Interviewer: The target is heme-degrading monooxygenase HmoA: MILEVALIDIRPGEEEAFAAAYRKAHPIVRGTPGFRSIRMTRGVESPSRFVLLVEWDSVEAHLENFRASERFNEWRGLIGQYFAGPPLVEHFTDVPTDA

The starting antibody Fv, numbered sequentially along each chain, is: VH: QVQLVQSGAEVKKPGASVKVSCKASGYTFTLGYVHWVRQAPGQGLEWMGYILPLFGKTNYHQNFKDRVTMTRDTSISTAYMELSRLRSDDTAVYYCARIDVRRIFFNALDPWGQGTTVTVSS VL: DIVMSQSPSSLSASVGDRVTITCKSSQSDSDNGSIWFYIAWYQQKPGKSPKLLIYWTDKLGSGVPDRFSGSGSGTDFTLTISSLQPEDFATYYCQQDYHRATFGQGTKLEIK

Predicted starting complex, target first:
Amino acid sequence: MILEVALIDIRPGEEEAFAAAYRKAHPIVRGTPGFRSIRMTRGVESPSRFVLLVEWDSVEAHLENFRASERFNEWRGLIGQYFAGPPLVEHFTDVPTDA
Amino acid sequence: QVQLVQSGAEVKKPGASVKVSCKASGYTFTLGYVHWVRQAPGQGLEWMGYILPLFGKTNYHQNFKDRVTMTRDTSISTAYMELSRLRSDDTAVYYCARIDVRRIFFNALDPWGQGTTVTVSS
Amino acid sequence: DIVMSQSPSSLSASVGDRVTITCKSSQSDSDNGSIWFYIAWYQQKPGKSPKLLIYWTDKLGSGVPDRFSGSGSGTDFTLTISSLQPEDFATYYCQQDYHRATFGQGTKLEIK
């Protein structure tokens, strides 16, 4: 299991339009083979900053099944216009709490 | 200090094959797309395809699909492009270039390899 | 497939001039113009590999002087050099399309 973390800065004044676009767009991500969960969060201190959290079966599921697909083109077409700049995207694994 | 270092110049006869290497350093090789772009003398940039080293997944431009093979060896962080059935109009400089998977919302090739000159002459 | 058309094909200018190069796509990859975020610009000097100047339509690449700027949206994009320097004489390429690196045909900038 892999956690995708995307740091997304939104143009000031466009946060509500972005949130509405995300609500319309998130089913596109959910339909992807290897998808597990999706969560969009909004900054408390910085309300124009969002963090998208997506769980995937693997990095391959994200990159090959979603990023390299027409689903990604549809997704970016709905939400990409609101970005103040390119999102930073990285992948994480859990730090075990029980050996 | 991400770097892509390519193999040296090649001189080939028509009908032969050429295999160009691209050794990566300064980043996690398996998580960067490696693109191949060529440039004939006096001409513009021509995209050939890419490989994602993590799985060896490739995507080739239709013009090259029947003659190009892109591979990698993850143990030495090296991508390869092999072009078969060479013709005189395959004479070009062949570049490798990277797209970082962390920057998946934009198509920017950075860095580029130094280029490999392939000359096809009878 | 998207075709990127650059204008002009070649250009002569003097040191200190303001230079504008345009790039037009045959179509947007998105019905909402989201493709507007994908234009990159490259500089290539003779015998050298291309160098990234601009990504995300208007963001400077690492170490790129701020006399370079990019703009545009939809199908029409521009690269501007605000005060031309001797080292800026080169060929410039625009590029669009994530799955295929679709390049413009290039604009050769020469000293006048």

Designer: All structures and binding effects discussed here are computed predictions, not measurements.

Interviewer: The first round is VH Phe105→Trp + VH Asn107→Leu, in CDR-H3. VH Phe105 rests against target Phe72, Trp75, Arg76, Phe83 and Pro87, while VH Asn107 grazes target Arg67. Better, worse or a tie?

Designer: Better, by prediction, so this becomes the parent sequence. The tryptophan keeps those neighbours, reaches target Ile79 and adds a backbone hydrogen bond with target Arg76. The leucine only grazes target Arg67. The larger ring may fill this mostly hydrophobic pocket more fully, but neither edit can take the credit alone.

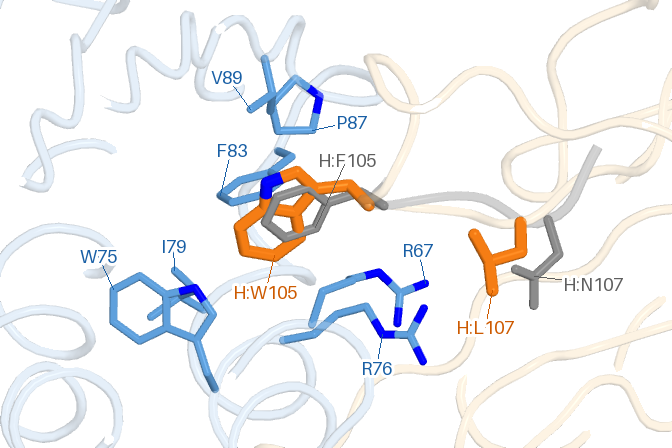
VH Phe105→Trp + VH Asn107→Leu, with old side chains gray, new ones orange and target residues, including Arg67, Trp75, Arg76 and Ile79, blue. Each close-up shows one of several predicted models, with close polar atoms joined by dashes; the discussion ignores those that don't recur across predictions.

Interviewer: VL His99, in CDR-L3, hydrogen-bonds to target Glu70. Does VL His99→Lys make the association less stable?

Designer: No, predicted stability is about the same, and the parent sequence stays. Lysine only brushes target Glu70 and Asn73. Its charge may offset the lost bond, but no salt bridge forms.

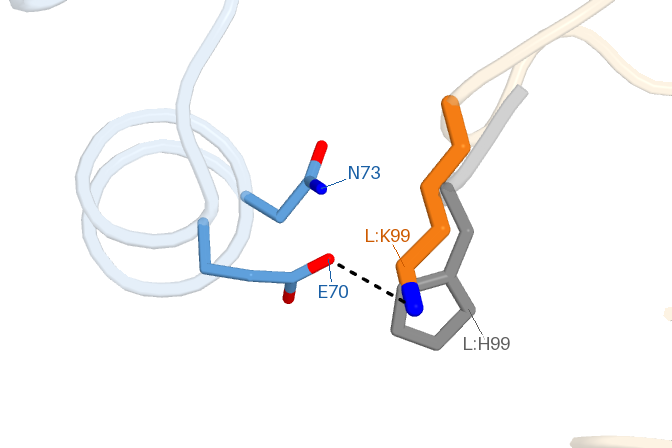
VL His99→Lys beside target Glu70 and Asn73.

Interviewer: VL Lys59, in CDR-L2, hydrogen-bonds to the backbone of target Ala84. Does VL Lys59→Tyr make the antibody less effective at binding?

Designer: Yes, it is predicted to be less effective, so lysine stays. Tyrosine lies against target Gly85 and Pro86 without that bond. This loop edge may suit a flexible, charged side chain better than a ring.

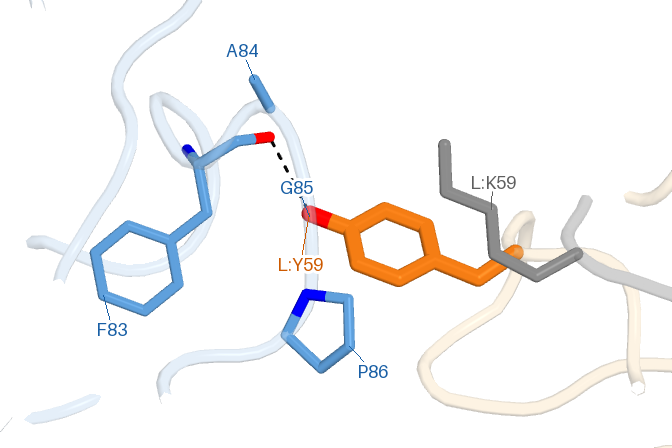
VL Lys59→Tyr beside target Ala84, Gly85 and Pro86.

Interviewer: VH Leu52, in CDR-H2, leans on target Leu63. Does VH Leu52→Gly leave binding intact?

Designer: No, it impairs predicted binding and is dropped. Glycine makes no lasting contact, and VH Phe55 and VH Ile104 lose target Val59 and Val89, respectively. The leucine may help position the binder's loops against this helix.

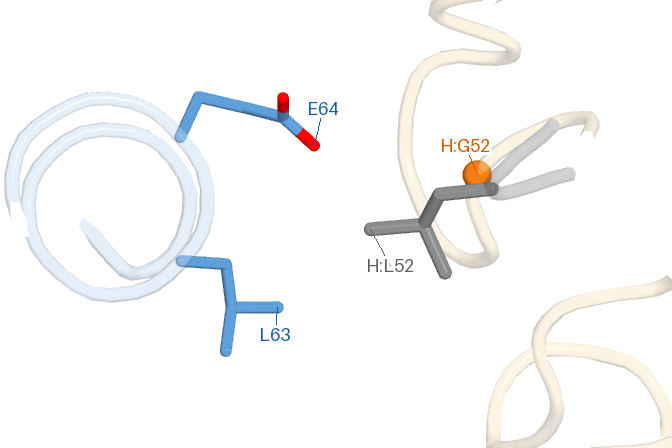
VH Leu52→Gly near target Leu63 and Glu64.

Interviewer: VL Trp56, in CDR-L2, covers target Phe83, Gly85 and Pro86. True or false: VL Trp56→Phe would outperform the parent sequence.

Designer: True, it is predicted to bind better, and it is carried forward. Phenylalanine covers the same loop residues, while VH Trp105 gains target Val89 and VH Phe106 gains target Arg76 and Phe83. The smaller ring perhaps leaves CDR-H3 room to settle.

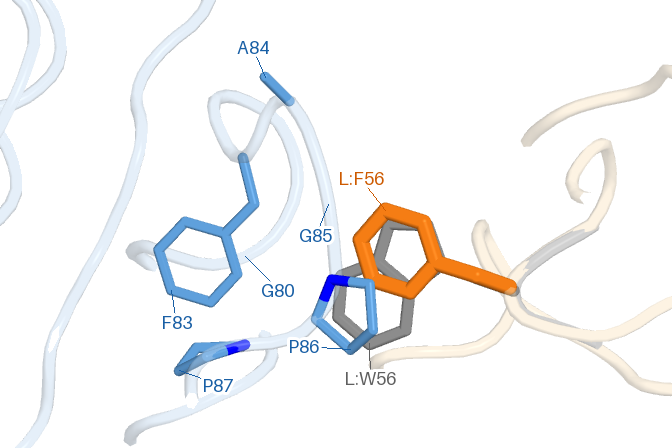
VL Trp56→Phe beside target Phe83, Gly85 and Pro86.

Interviewer: VH Phe106, in CDR-H3, now touches target Arg76, Phe83, Pro86 and Pro87. Is the VH Phe106→Tyr variant a stronger binder?

Designer: Yes, stronger as modelled, and it becomes the parent sequence. Tyrosine keeps only target Pro86, and VH Arg102 loses its backbone hydrogen bond with target Val89. However, VH Ile104 gains target His62 and Phe72, and VL Trp36 gains a backbone hydrogen bond with target Arg76. The benefit may come from how the surrounding residues adjust to the added hydroxyl.

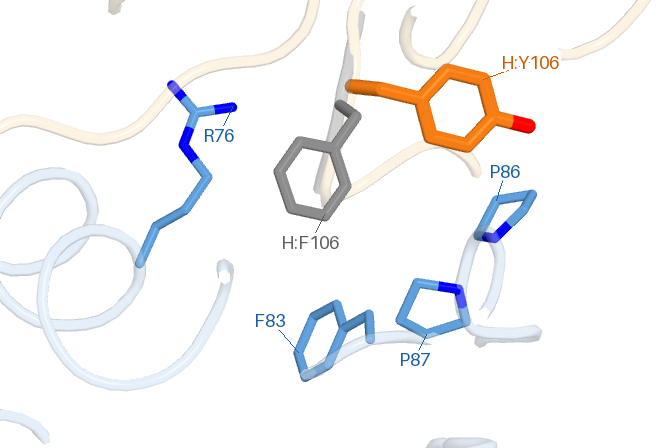
VH Phe106→Tyr with target Arg76, Phe83, Pro86 and Pro87.

Interviewer: Next is VH Leu52→Phe + VH Ile104→Leu. VH Leu52 now skims target Leu63 and Glu64. VH Ile104, in CDR-H3, sits among target His62, Arg67, Phe72 and Val89, with a backbone hydrogen bond to that arginine. Better, worse or a tie?

Designer: Far worse in the prediction, so neither edit is kept. Both new side chains meet target Leu63. VH Leu104 retains the hydrogen bond and target Val89 but loses the other packing. That loss may contribute, though this round cannot separate the edits.

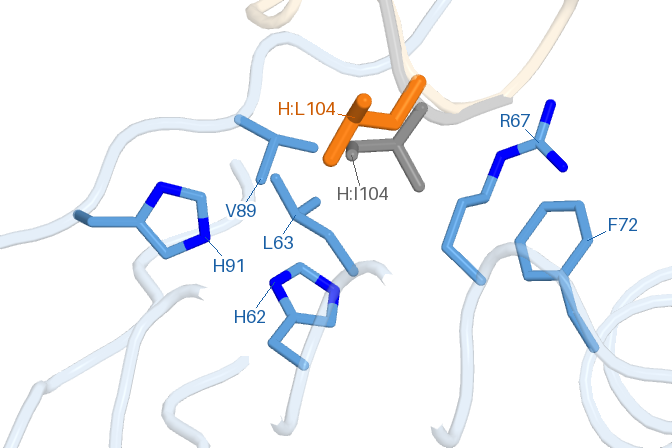
VH Ile104→Leu among target His62, Leu63, Arg67, Phe72 and Val89.

Interviewer: VL Lys59 now rests on target Pro86. In this parent sequence, does VL Lys59→Tyr make the association less stable?

Designer: Yes, far less stable by prediction, and lysine stays. Tyrosine again meets target Gly85 and Pro86, while VL Trp36 lets go of target Arg76 and VH Ile104 loses target Phe72. The ring seems a poor fit here in either background.

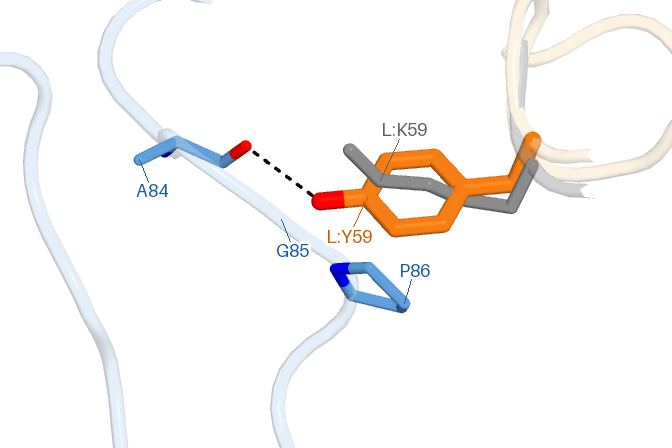
VL Lys59→Tyr near target Ala84, Gly85 and Pro86.

Interviewer: In CDR-L1, VL Asn32 has no lasting target contact. VL Trp36 spans target Arg76, Gly77, Gly80 and Gln81, with its backbone hydrogen bond to the arginine. Does VL Asn32→Ser + VL Trp36→Val make binding less effective?

Designer: Yes, predicted binding is far less effective, and the pair is dropped. Serine makes no lasting contact either, valine touches only target Gly77, and VH Ile104 loses target His62 and Phe72. Either edit, or their combination, could be responsible.

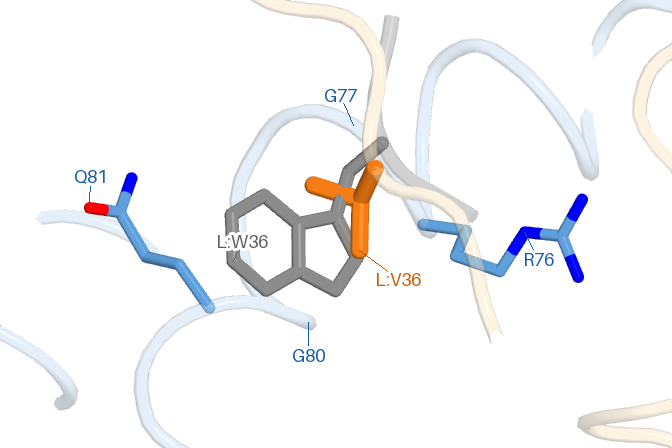
VL Trp36→Val beside target Arg76, Gly77, Gly80 and Gln81.

Interviewer: Does VL Trp36→Val alone, taking that same ring off the target helix, leave binding intact?

Designer: Yes, predicted binding is essentially untouched, and the parent sequence stays. Valine keeps target Arg76 and Gly77 and the backbone hydrogen bond, while VL Asn32 reaches target Glu74. The large ring appears dispensable, which points to VL Asn32→Ser, alone or with the valine, as the cause of the previous loss.

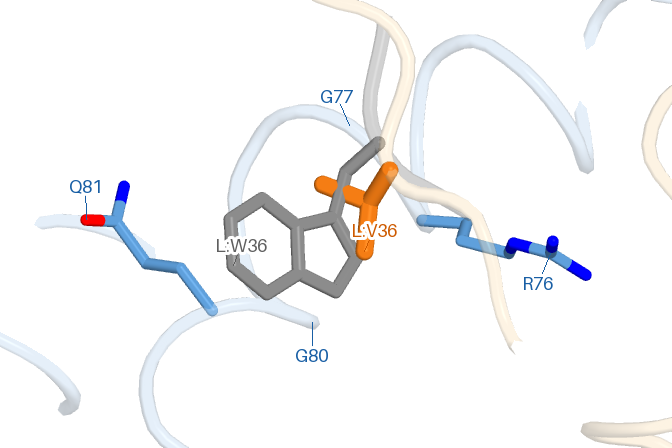
VL Trp36→Val with target Arg76, Gly77, Gly80 and Gln81.

Interviewer: Return to VH Ile104, among target His62, Arg67, Phe72 and Val89. True or false: VH Ile104→Leu alone would outperform the parent sequence.

Designer: False, it is predicted to underperform, so isoleucine stays. Leucine keeps the backbone hydrogen bond but exchanges target His62 and Phe72 for Leu63. Isoleucine's branching near the backbone probably fits this site better. The earlier pair fared worse still, suggesting that VH Leu52→Phe adds harm in that combination.

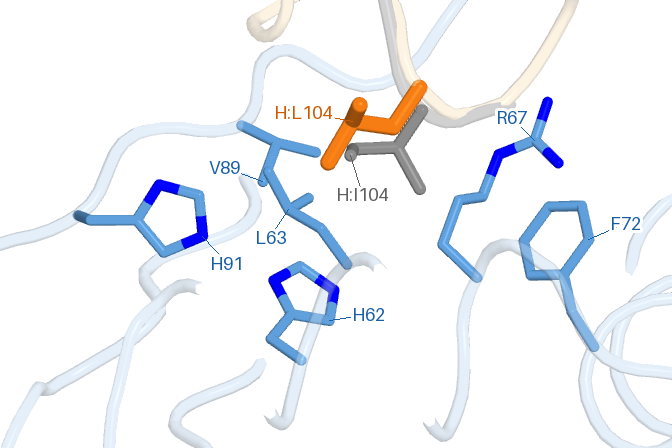
VH Ile104→Leu with target His62, Leu63, Arg67, Phe72 and Val89.

Interviewer: VH Leu52 only skims target Leu63 and Glu64. Is the VH Leu52→Ile variant a stronger binder?

Designer: No, it is computed to be far weaker and is dropped. Isoleucine skims the same residues, but CDR-H3 contacts change. VH Ile104 loses target Phe72 and Val89, while VH Trp105 stops packing against target Arg76 and reaches target Glu4 and Ile8. Together with the glycine result, this suggests that leucine's particular shape supports the binding arrangement indirectly.

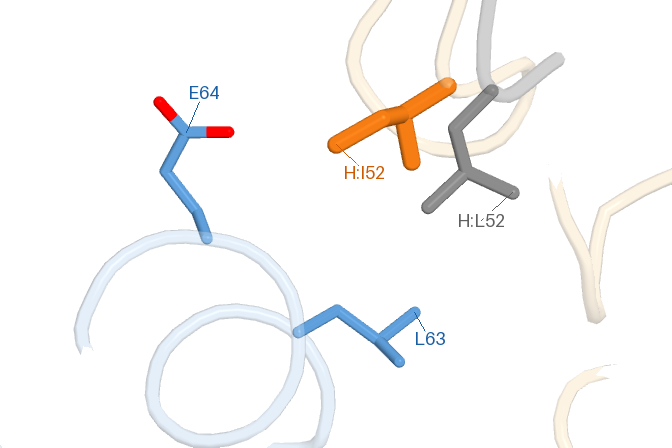
VH Leu52→Ile near target Leu63 and Glu64.

Interviewer: Now take VL Trp36→Val + VL Phe56→Trp. VL Trp36 lies on target Arg76, Gly77, Gly80 and Gln81, and VL Phe56 on target Phe83, Gly85, Pro86 and Pro87. Better, worse or a tie?

Designer: Far worse, as predicted, so the parent sequence stands. Valine keeps only target Gly77, the new tryptophan misses target Pro87, and VH Ile104 loses target His62 and Phe72. Since valine alone ties and phenylalanine already beats tryptophan at VL position 56, the bulkier ring is the likelier cause, though the edits may interact.

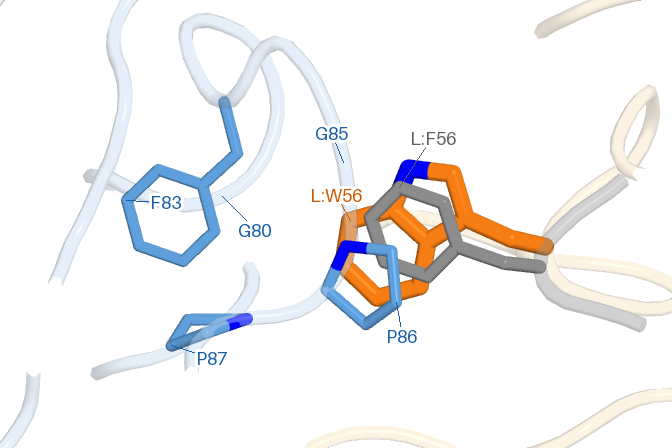
VL Phe56→Trp beside target Phe83, Gly85, Pro86 and Pro87.

Interviewer: VH Phe55, in CDR-H2, sits against target Val59 and Glu60. Does VH Phe55→Ser make the association less stable?

Designer: Yes, the modelled association is less stable, and phenylalanine stays. Serine hydrogen-bonds to target Glu64, and VH Leu54 takes over the ring's former neighbours. A polar bond that competes with water probably cannot repay the lost aromatic packing.

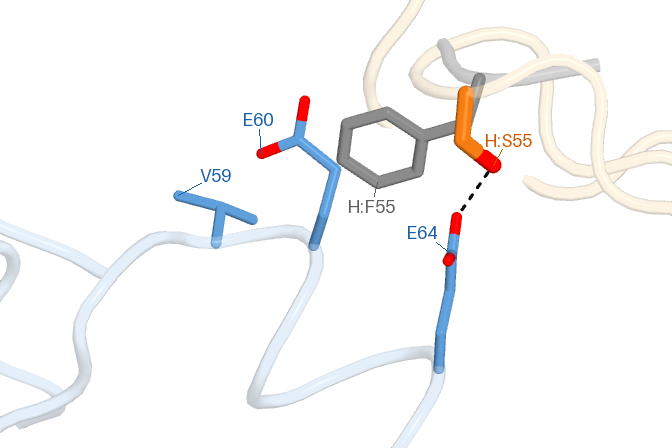
VH Phe55→Ser near target Val59, Glu60 and Glu64.

Interviewer: VH Tyr33, in CDR-H1, just brushes target Leu63. Does VH Tyr33→Phe make the antibody less effective at binding?

Designer: Yes, far less effective in the prediction, so tyrosine stays. Phenylalanine makes fuller contact with target Leu63, but VH Ile104 loses target Phe72 and VH Trp105 loses its packing against target Arg76. The hydroxyl may help hold CDR-H3 in place, though its own target contacts do not explain so large an effect.

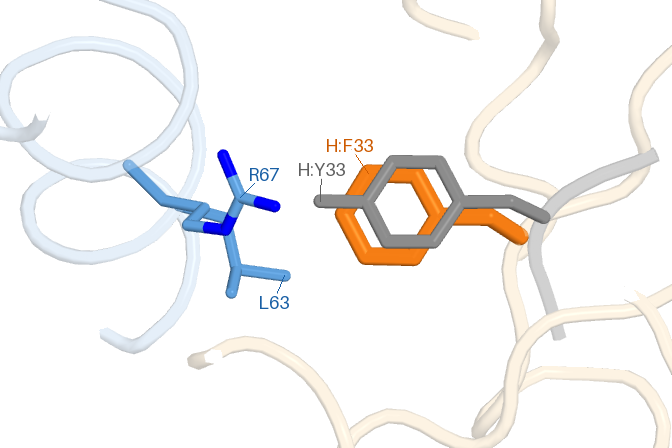
VH Tyr33→Phe beside target Leu63 and Arg67.

Interviewer: VL Tyr38, in CDR-L1, rests against target Arg76 and hydrogen-bonds to the backbone of target Gly80. Does VL Tyr38→Val leave binding intact?

Designer: No, it is expected to impair binding and is dropped. Valine has no lasting target contact, and VL Trp36 loses target Gly77 and its hydrogen bond with target Arg76. This position apparently needs tyrosine's reach, its hydroxyl or both.

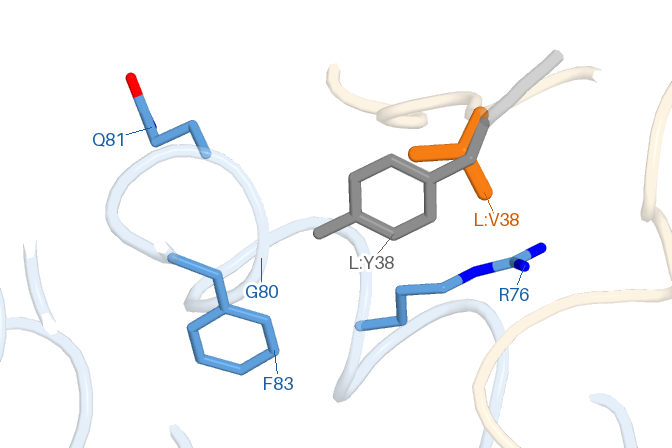
VL Tyr38→Val near target Arg76, Gly80, Gln81 and Phe83.

Interviewer: VL Tyr55, in the framework, grazes target Pro86. True or false: VL Tyr55→Phe would outperform the parent sequence.

Designer: False, the two are predicted to tie, and the parent sequence stays. Phenylalanine grazes the same proline, so this hydroxyl seems to contribute little.

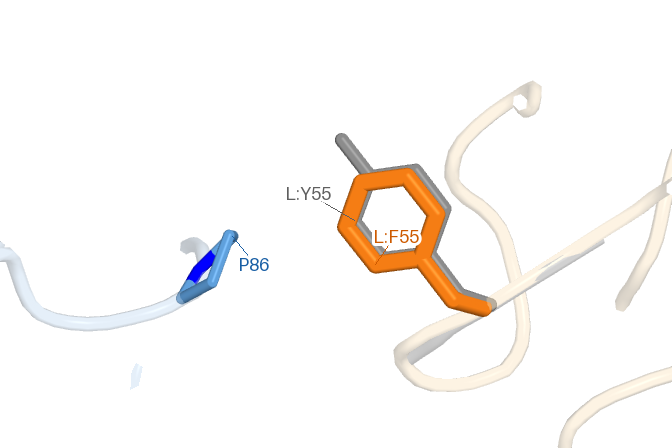
VL Tyr55→Phe beside target Pro86.

Interviewer: Which design is best overall?

Designer: The one carrying VH Phe105→Trp + VH Phe106→Tyr + VH Asn107→Leu + VL Trp56→Phe. It is predicted to bind far better than the start, with a confidently modelled interface. Its sequence is: VH: QVQLVQSGAEVKKPGASVKVSCKASGYTFTLGYVHWVRQAPGQGLEWMGYILPLFGKTNYHQNFKDRVTMTRDTSISTAYMELSRLRSDDTAVYYCARIDVRRIWYLALDPWGQGTTVTVSS VL: DIVMSQSPSSLSASVGDRVTITCKSSQSDSDNGSIWFYIAWYQQKPGKSPKLLIYFTDKLGSGVPDRFSGSGSGTDFTLTISSLQPEDFATYYCQQDYHRATFGQGTKLEIK

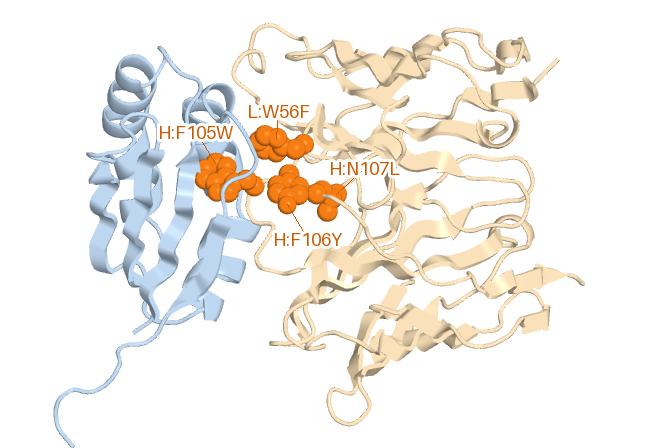
The whole final complex, with the target pale blue, the binder pale orange and the side chains that differ from the start as orange spheres.

Interviewer: What does this target want from a binder?

Designer: The predictions favor a closely fitted hydrophobic core from CDR-H3. VH Ile104 sits among target His62, Arg67, Phe72 and Val89, and VH Trp105, introduced together with VH Leu107, fills the pocket around target Trp75, Ile79 and Phe83. At the target loop around Pro86, they favor tyrosine over phenylalanine at VH position 106, and phenylalanine over tryptophan at VL position 56.

Around that core, they favor the ring of VH Phe55 against target Val59 and Glu60, and VL Tyr38 reaching the backbone of target Gly80. The model also has salt bridges from VH Arg102 to target Glu90 and from VL Asp97 to target Arg76, though no round tests them. VL positions 36, 55 and 99 each tolerate the single edit tried.

The predictions disfavor tyrosine at VL position 59, leucine at VH position 104, and VL Ser32 paired with VL Val36. They also favor keeping VH Tyr33 and VH Leu52, which hardly touch the target, yet where even a conservative edit brings a large predicted loss.